Side-chain replacements in a minibinder against bacterial adenine phosphoribosyltransferase

The target is a bacterial adenine phosphoribosyltransferase: MDLKSLIRDIPDFPKPGIMFRDITTLLRDRDGLRYTIDLLQQKCHEANLTVDYVVGMESRGFIFGTPLAYKLDAGFIPVRKPGKLPAAVHSVEYQLEYGTDCLEIHQDALPVGSKVLIVDDLIATGGTAVATAKLLQKVGCELVGFGFIIELRDLNGRRHLPNVPIISLVEY

The starting minibinder is: GRTKNQVELMYGYVSYEMQDDYQDYIEAVEAADGDDEEEAARIERMEEKLAAKFDALEELQKEYDELSQ

Folding the sequences together gives this model.
């Protein structure tokens, strides 16, 4: 199955000269969605990953991370923007080319030493993924890998990530 | 310096994230009671984040235009 054929290219959105990659056409296709999750699971097995929890980054990391956790017989833990989690959090502030941002995880999200896979829909510069890895260090878990649907290869985000397996299904 | 493709990808990515940030900002403003200091500070930080992304898009556009000569 060709996943790129299910990701709609919207030229000149939001403005002329920009190509937007729309995953909603992948999500609505029952075979495409199943294949995506099965392929992520297969890649985790090929990398010999043992996963206790999948950590999904808001907002689209929830979409793929939850069904993947189900397939891996693992729990799912959300990482969210400030002010959205209802209990005590750890937070990390991080610097990007376009300003600062912040992410939160519940302090009691998972047991210390748990094996964790970080999942998002897309990796670009890697900043959000690095920040999430730092949050997991505060919780005291073991990061075993990353999973992404889309990698924007020329932005070189993966070089900033910890030295663990990095799964990406489609490159632009 | 960045390649033309890298600038194009970065512009698309920043635009993509700014749309989510703008939606979060609108929801926060619409829900605001107006007398909660913590809420007001959060909204101000959202505004600063949006402004920084607007500035970044302008700089990326200039960079793209120079590379397209």
């Amino acid at each position: 199955m060709d996943l790129k054929s299910l990701i709609r290219d919207i030229p000149d959105f939001p403005k002329p000269g920009i190509m937007f990659r729309d995953i909603t056409t992948l999500l609505r296709d029952r075979d495409g969605l199943r294949y995506t999750i099965d392929l992520l699971q297969q890649k985790c097995h090929e990398a010999n990953l043992t996963v206790d929890y999948v950590v999904g980054m808001e907002s689209r990391g929830f979409i793929f991370g939850t069904p993947l956790a189900y397939k891996l017989d693992a729990g799912f833990i959300p990482v969210r923007k400030p002010g959205k989690l209802p209990a005590a959090v750890h937070s990390v502030e991080y610097q990007l080319e376009y300003g600062t941002d912040c992410l939160e995880i519940h302090q009691d999200a998972l047991p210390v030493g748990s094996k964790v896979l970080i999942v998002d829909d897309l990796i670009a510069t890697g900043g959000t993924a690095v920040a999430t890895a730092k949050l997991l260090q505060k919780v005291g878990c073991e990061l075993v890998g990353f999973g992404f649907i889309i990698e924007l290869r020329d932005l070189n985000g993966r070089r900033h990530l910890p030295n663990v397996p990095i799964i990406s299904l489609v490159e632009y | 310096g960045r390649t033309k493709n890298q600038v194009e990808l970065m512009y698309g990515y920043v635009s993509y994230e700014m749309q989510d940030d703008y939606q979060d900002y609108i929801e926060a403003v619409e829900a605001a009671d107006g007398d909660d200091e913590e809420e007001a500070a959060r909204i101000e930080r959202m505004e600063e984040k949006l402004a920084a992304k607007f500035d970044a898009l302008e700089e990326l556009q200039k960079e793209y235009d120079e590379l397209s000569q």

Nothing here is measured in a lab: the structures and the verdict on each change are all computed predictions.

Mutant 1. If I had to sum up the prediction for K49->R in a word, it'd be neutral. K49, on the binder's helix 2, lies against target D101 and forms a salt bridge with it. Arginine does both as well, so either long, positive side chain seems to suit this carboxylate. Binder D21 and D24 also end up near like charges, target D101 and E58 respectively. The starting design remains the template, meaning the best design so far, on which the next mutant is built.

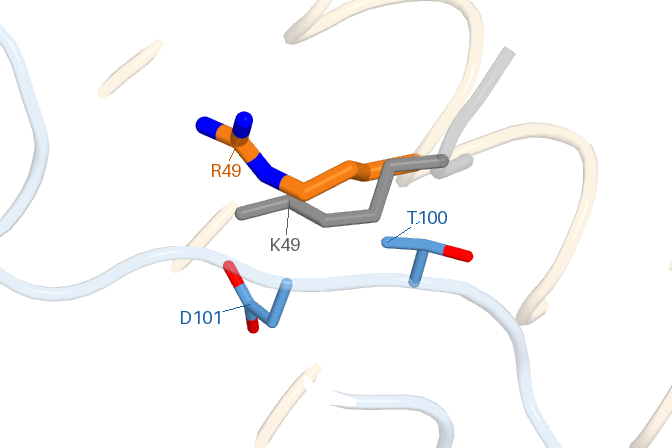
K49->R beside target T100 and D101, with the old side chain in gray, the new one in orange and target residues in blue. The close-ups each come from a single predicted structure, whose polar contacts are dashed; the text counts only contacts that most of the models share.

Mutant 2. As for Q6->Y + M10->I + Q19->V, the binder ends up with far worse predicted binding. All three sit on helix 1. In the template, Q6 hydrogen-bonds to the backbone of target D154, M10 nestles among target E97, Y98, T125 and L155, and Q19 only grazes target F13. The mutant cannot be placed reliably on the target. Branched isoleucine may fit poorly where flexible methionine lies, but I can't separate that from the other replacements.

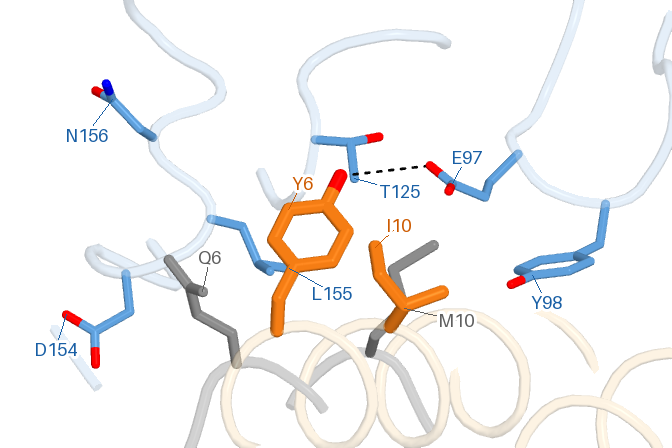
M10->I and Q6->Y with target E97, Y98, T125, D154 and L155.

Mutant 3. Flagging L9->K + M10->I + D20->I — predicted to be far looser than the template. On helix 1, L9 normally rests on target L152 and L155, while D20 pairs with target R60. There is no trustworthy bound structure to inspect, but putting a charge against two leucines and removing an arginine's partner both look costly. M10->I is shared with the previous mutant, which makes it a suspect without proving anything.

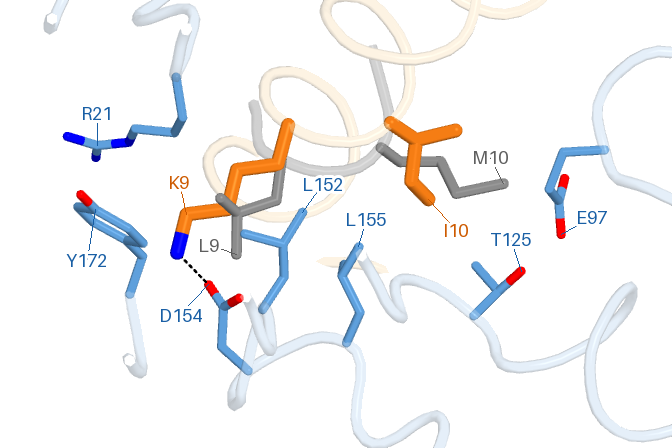
L9->K and M10->I with target E97, T125, L152, L155 and Y172.

Mutant 4. Scoring Q6->M + Y11->W suggests poorer predicted binding to the target. Methionine cannot reproduce the hydrogen bond from Q6 to the target D154 backbone, and tryptophan may be too bulky where Y11, also on helix 1, leans on target K15 and I18. Both explanations are guesses from the old contacts, since the mutant's placement is uncertain.

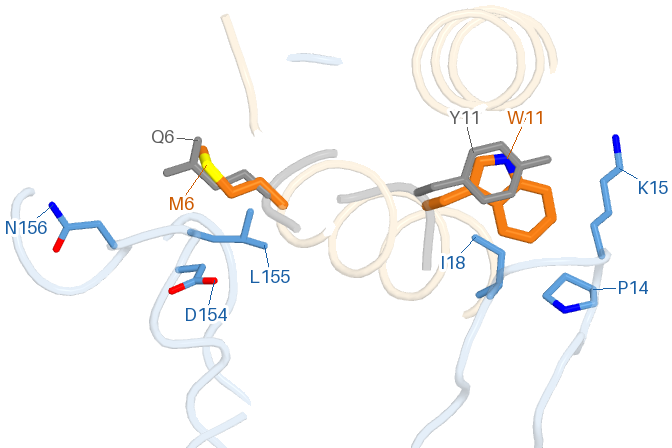
Y11->W and Q6->M with target P14, K15, I18, D154 and L155.

Mutant 5. If I had to sum up L9->M + E17->S + A56->I in a word, it'd be worse, and by a large predicted margin. L9 is the contact with target L152 and L155, E17 on helix 1 has no consistent partner, and A56 on helix 2 sits against target Y98. Isoleucine could crowd that ring, or methionine could fit the leucines less neatly. With no dependable complex, the cause stays open.

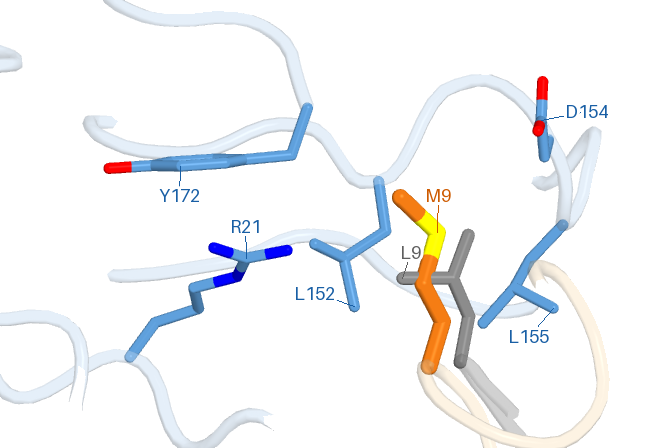
L9->M with target R21, L152, D154, L155 and Y172.

Mutant 6. As for R2->K + D21->S + K53->M, the binder is expected to bind about as well as before. R2, in the N-terminal loop, gives up its salt bridge to target E97, and D21 on helix 1 gives up its bridge to target K81. On helix 2, M53 lies against target Y98 as the lysine did. Binder M10 and Y13 slip off that ring, and Q61 loses its hydrogen bond to target K15. The two bridges look dispensable, unless methionine is compensating for them. The template stays.

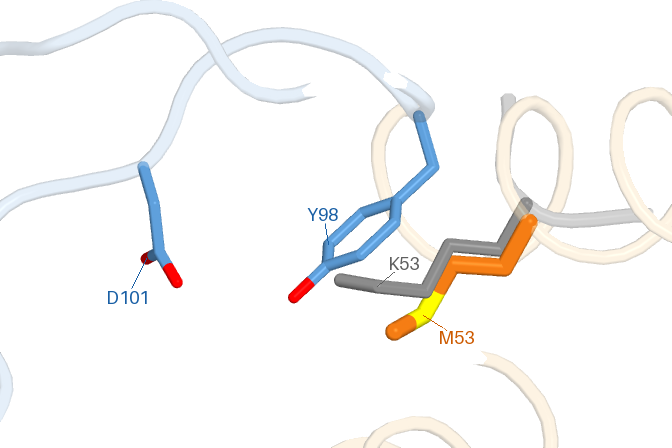
K53->M with target Y98 and D101.

Mutant 7. Flagging D21->K + K49->N + Y64->L — probably looser than the template, going by the prediction. Lysine at 21 puts a positive charge where aspartate paired with target K81, and asparagine at 49 cannot keep the salt bridge to target D101. Y64, late in helix 2, merely brushes target G17. Electrostatics is a plausible culprit, though the mutant has no well-defined binding position to check it against.

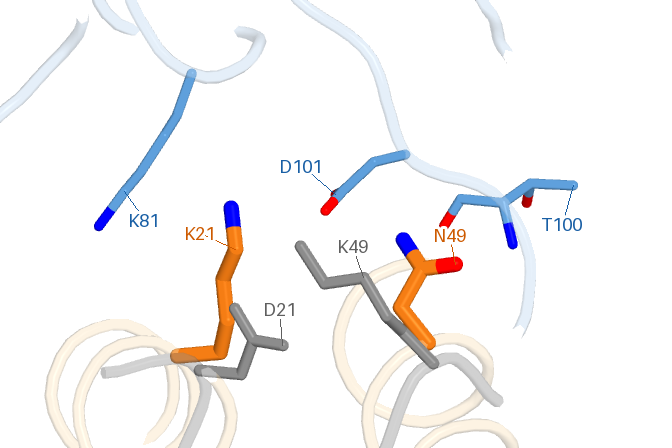
K49->N and D21->K with target K81, T100 and D101.

Mutant 8. Scoring Q6->Y + Y11->E + G12->V suggests poorer binding in the model. These helix 1 replacements remove the glutamine that bonds to target D154, swap the ring lying on target K15 and I18 for a carboxylate, and add a branched side chain where glycine hardly reaches target I18. Any of them could hurt, and the modelled complex is too uncertain to say which.

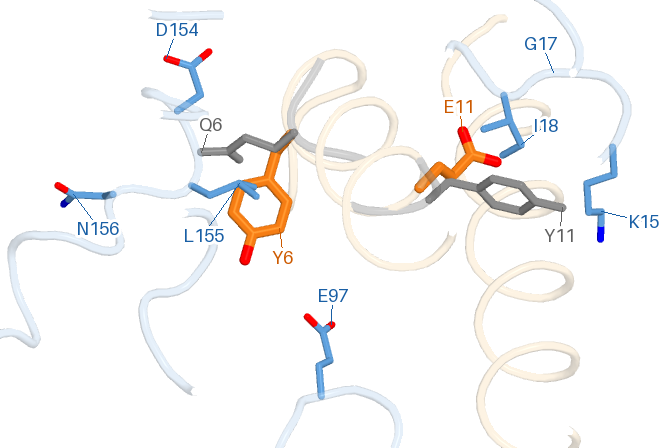
Q6->Y and Y11->E with target K15, I18, D154 and L155.

Mutant 9. In a word, the forecast for Y16->F is neutral. Y16, in the middle of helix 1, lies against target F20 and R60 and hydrogen-bonds to target R60 and D121. Phenylalanine keeps the packing and drops both hydrogen bonds. The hydroxyl apparently adds little, perhaps because its bonds only repay the cost of taking it out of water. The template keeps its tyrosine.

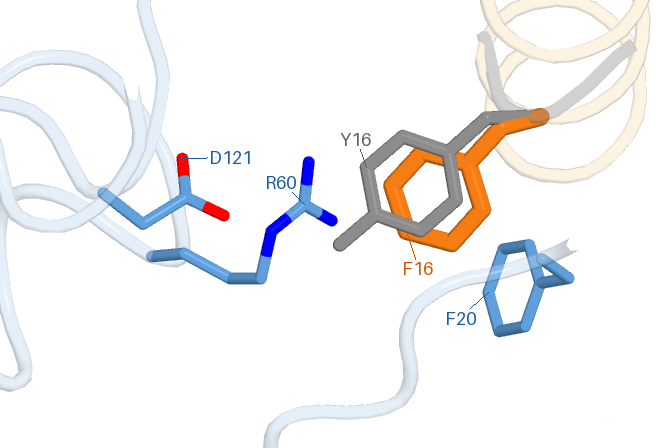
Y16->F with target F20, R60 and D121.

Mutant 10. As for K53->N, the binder ends up with worse computed binding. K53 lies along target Y98, and this replacement alone leaves the binder without a reliable placement. Since methionine keeps that contact in mutant 6, I infer that the ring needs a stretch of hydrocarbon against it more than it needs a charge. Short, polar asparagine offers little of that.

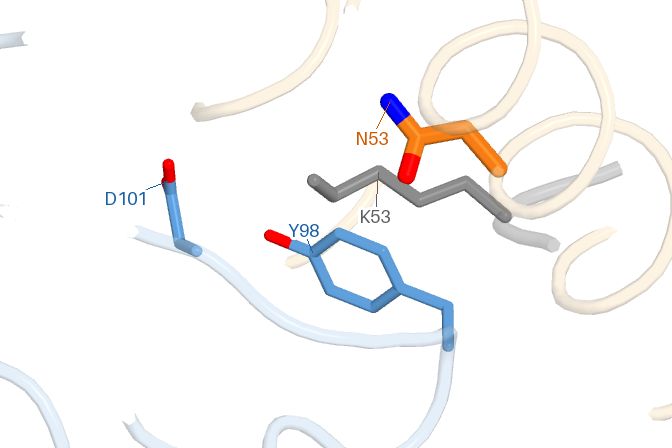
K53->N with target Y98 and D101.

Mutant 11. Flagging S15->Y — predicted to be tighter than the template. Serine at this helix 1 position reaches only target P14, whereas tyrosine covers both F13 and P14 in the same target loop. Aromatic rings pack well against phenylalanine and proline, so the extra buried surface likely explains the gain. Binder Y11 also picks up target P14 and Y64 settles on target G17, while Q61 loses its hydrogen bond to target K15. This mutant becomes the template.

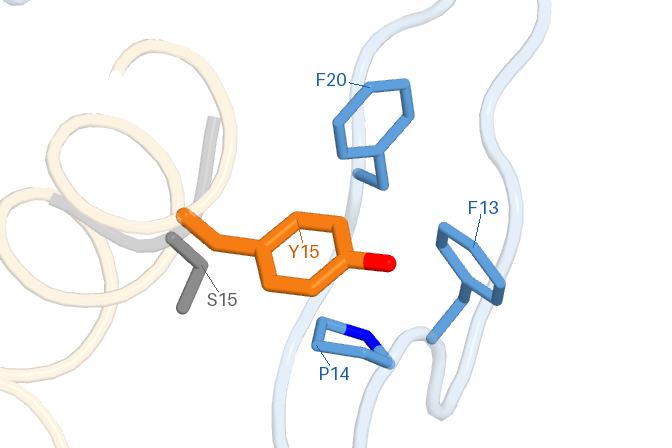
S15->Y with target F13, P14 and F20.

Mutant 12. Scoring V29->A + A52->I suggests essentially unchanged predicted binding. Position 29 on helix 1 has no lasting target contact either way. On helix 2, isoleucine turns the glancing contact of A52 into real packing against target Y98, and binder R2 and L60 also engage that residue. However, Y13 and K53 let go of it, so contacts appear to be traded with no net benefit. Neither replacement is kept.

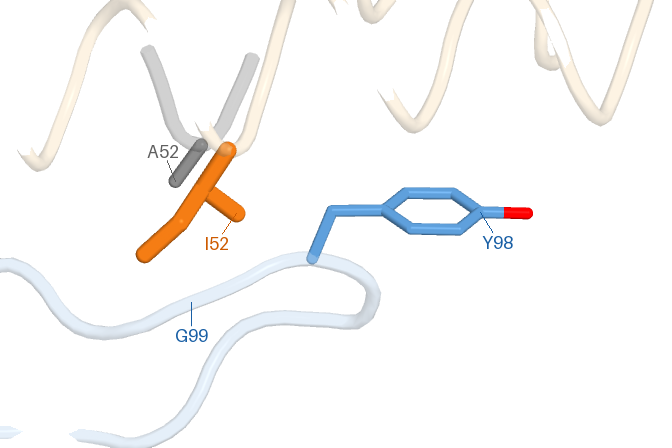
A52->I with target Y98 and G99.

Mutant 13. If I had to sum up the prediction for Y13->H + E47->K in a word, it'd be worse. Y13 on helix 1 hydrogen-bonds to target Y98 and fits against target Y98, L122 and A124. The smaller histidine keeps all of this except L122. Nearby, Y16 loses its hydrogen bond to target D121, and E17 loses the salt bridge it makes to target R60 in this template. Position 47 on helix 2 has no regular partner before or after, so histidine is the likelier cause.

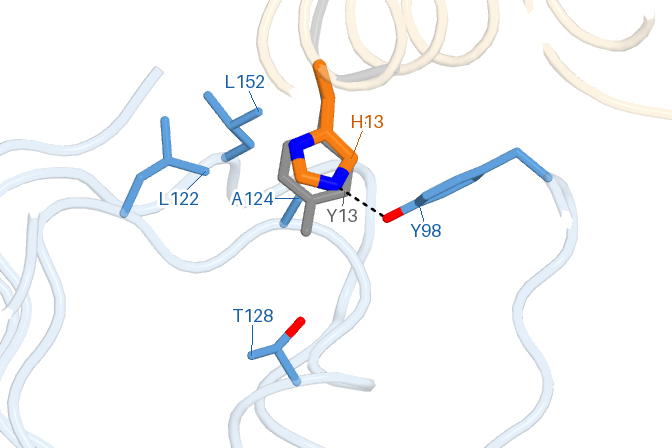
Y13->H with target Y98, L122, A124, T128 and L152.

Mutant 14. As for Y16->R + K53->L + Y64->H, the binder ends up binding far better in the prediction. R16 forms a salt bridge with target D121, where tyrosine offered a hydrogen bond, and lies along target R60 and L122. L53 keeps the contact with target Y98, while H64 only skims target P16 and G17. There are apparent costs: R16 is close to the positive charge of target R60, and binder E17 leaves R60 and sits near the negative target D101. The new salt bridge is my best guess for the gain, but no mutant isolates it. All three replacements enter the template.

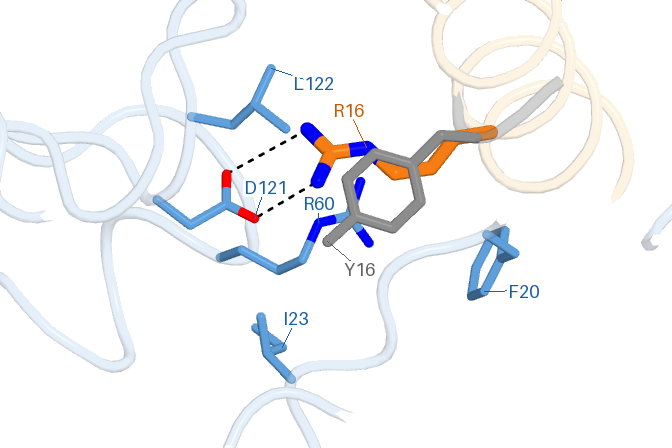
Y16->R with target F20, R60, D121 and L122.

Mutant 15. Flagging N5->R + R16->D + E17->M — expected to be far looser than the template. D16 pairs with target R60 but abandons the bridge to target D121 and the packing arginine supplied. Early in helix 1, R5 turns a hydrogen bond with target D154 into a salt bridge, at the price of approaching target R21. M17 reaches target Y98 as binder M10 and Y13 stop packing against it. The result fits the idea that reaching D121 matters more than complementing R60, although the other replacements may share the blame.

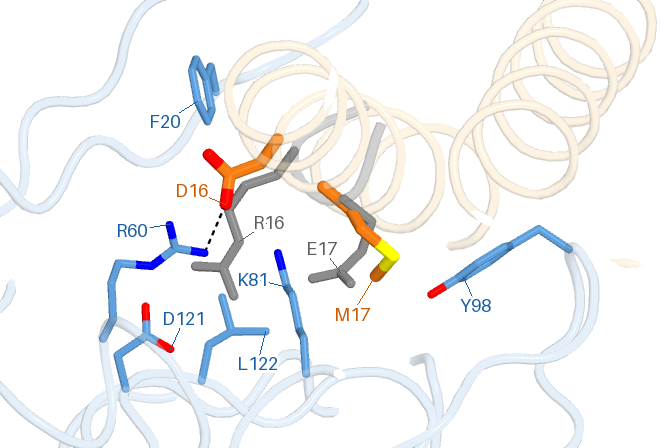
R16->D and E17->M with target R60, Y98, D121 and L122.

Mutant 16. Scoring G12->M + L53->M suggests better predicted binding to the target. Glycine at 12 makes almost no contact, whereas methionine extends to target F20 and L152. Position 53 stays on target Y98. Binder Q6 adds packing with target L155, R16 adds target F20, and E17 returns to target R60. Filling a hydrophobic gap seems the likeliest benefit, and methionine also favors a helix more than glycine does, though L53->M may contribute. Valine at 12, in mutant 8, is shorter and branched, and comes with other suspect changes. Both methionines are carried forward.

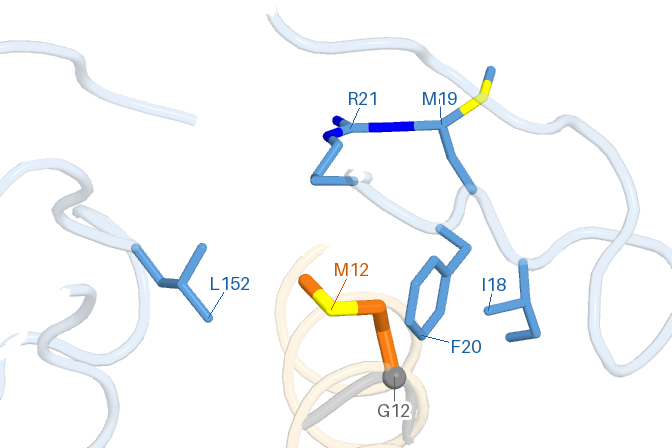
G12->M with target I18, M19, F20, R21 and L152.

Mutant 17. My one-word summary of R2->N + Y15->M would be worse, and the predicted drop is large. N2 loses the salt bridge to target E97. Y15 spans target F13, P14 and F20 in this template, but methionine holds only P14. Binder Y13 also comes away from target Y98, and Q6 from target L155. Because mutant 6 loses the same salt bridge without evident harm, I suspect the missing aromatic ring. The template is unchanged.

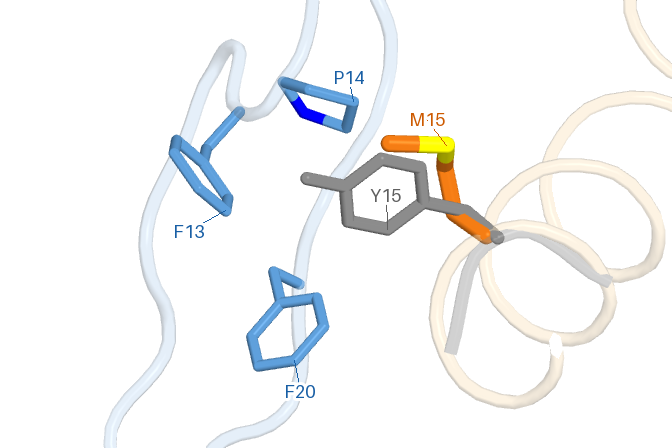
Y15->M with target F13, P14 and F20.

Mutant 18. As for Q6->L + Y13->I + D20->E, the binder ends up with much weaker modelled binding. L6 still touches target L155 but cannot bond to the target D154 backbone. I13 meets target A124 and L152, losing Y98 and L122. E20 keeps target R60 and adds bonds to target S59 and K81. Meanwhile binder L9, M10 and M12 lose target Y172, Y98 and L152 respectively. The added polar contacts apparently cannot make up for the disturbed fit along helix 1, and the mutant is dropped.

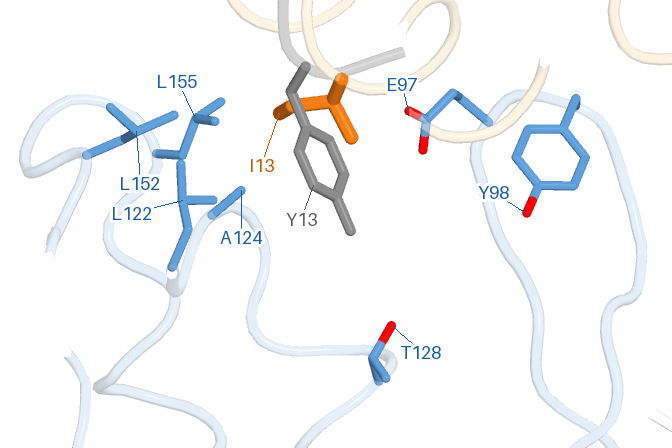
Y13->I with target Y98, L122, A124 and L152.

The best design overall is mutant 16, which is predicted to bind far better than the start and has a confidently modelled interface. It carries G12->M + S15->Y + Y16->R + K53->M + Y64->H: GRTKNQVELMYMYVYREMQDDYQDYIEAVEAADGDDEEEAARIERMEEKLAAMFDALEELQKEHDELSQ

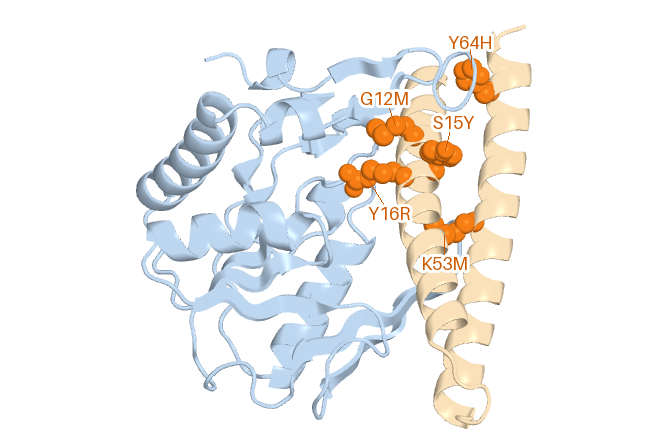
The whole final complex, with the target in pale blue, the binder in pale orange and the side chains that differ from the start as orange spheres.

So what does this target want? The predictions favor a binder whose helix 1 carries most of the interface on a broad hydrophobic and aromatic face. That means leucine at 9 against target L152, L155 and Y172, methionine at 10 among target Y98, T125 and L155, and a long nonpolar side chain at 12 reaching target F20 and L152. Tyrosine is favored at 11 for target P14, K15 and I18, at 13 for target Y98, L122 and A124, and at 15 for target F13, P14 and F20. Position 15 has the cleanest evidence, since its gain comes from a single replacement.

Around that face, the predictions favor arginine at 16 to reach target D121, glutamine at 6 for the target D154 backbone, and acidic residues at 17, 20, 21 and 24 facing target R60, K81 and K84. On helix 2 they accept lysine or arginine at 49 beside target D101, and methionine, leucine or lysine at 53 against target Y98.

They disfavor a short polar residue at 53. With less certainty, because the replacements come in groups, they also argue against shrinking the rings at 13 and 15, placing an acid at 16, putting lysine at 9 or 21, using isoleucine at 10, or giving up the glutamine at 6.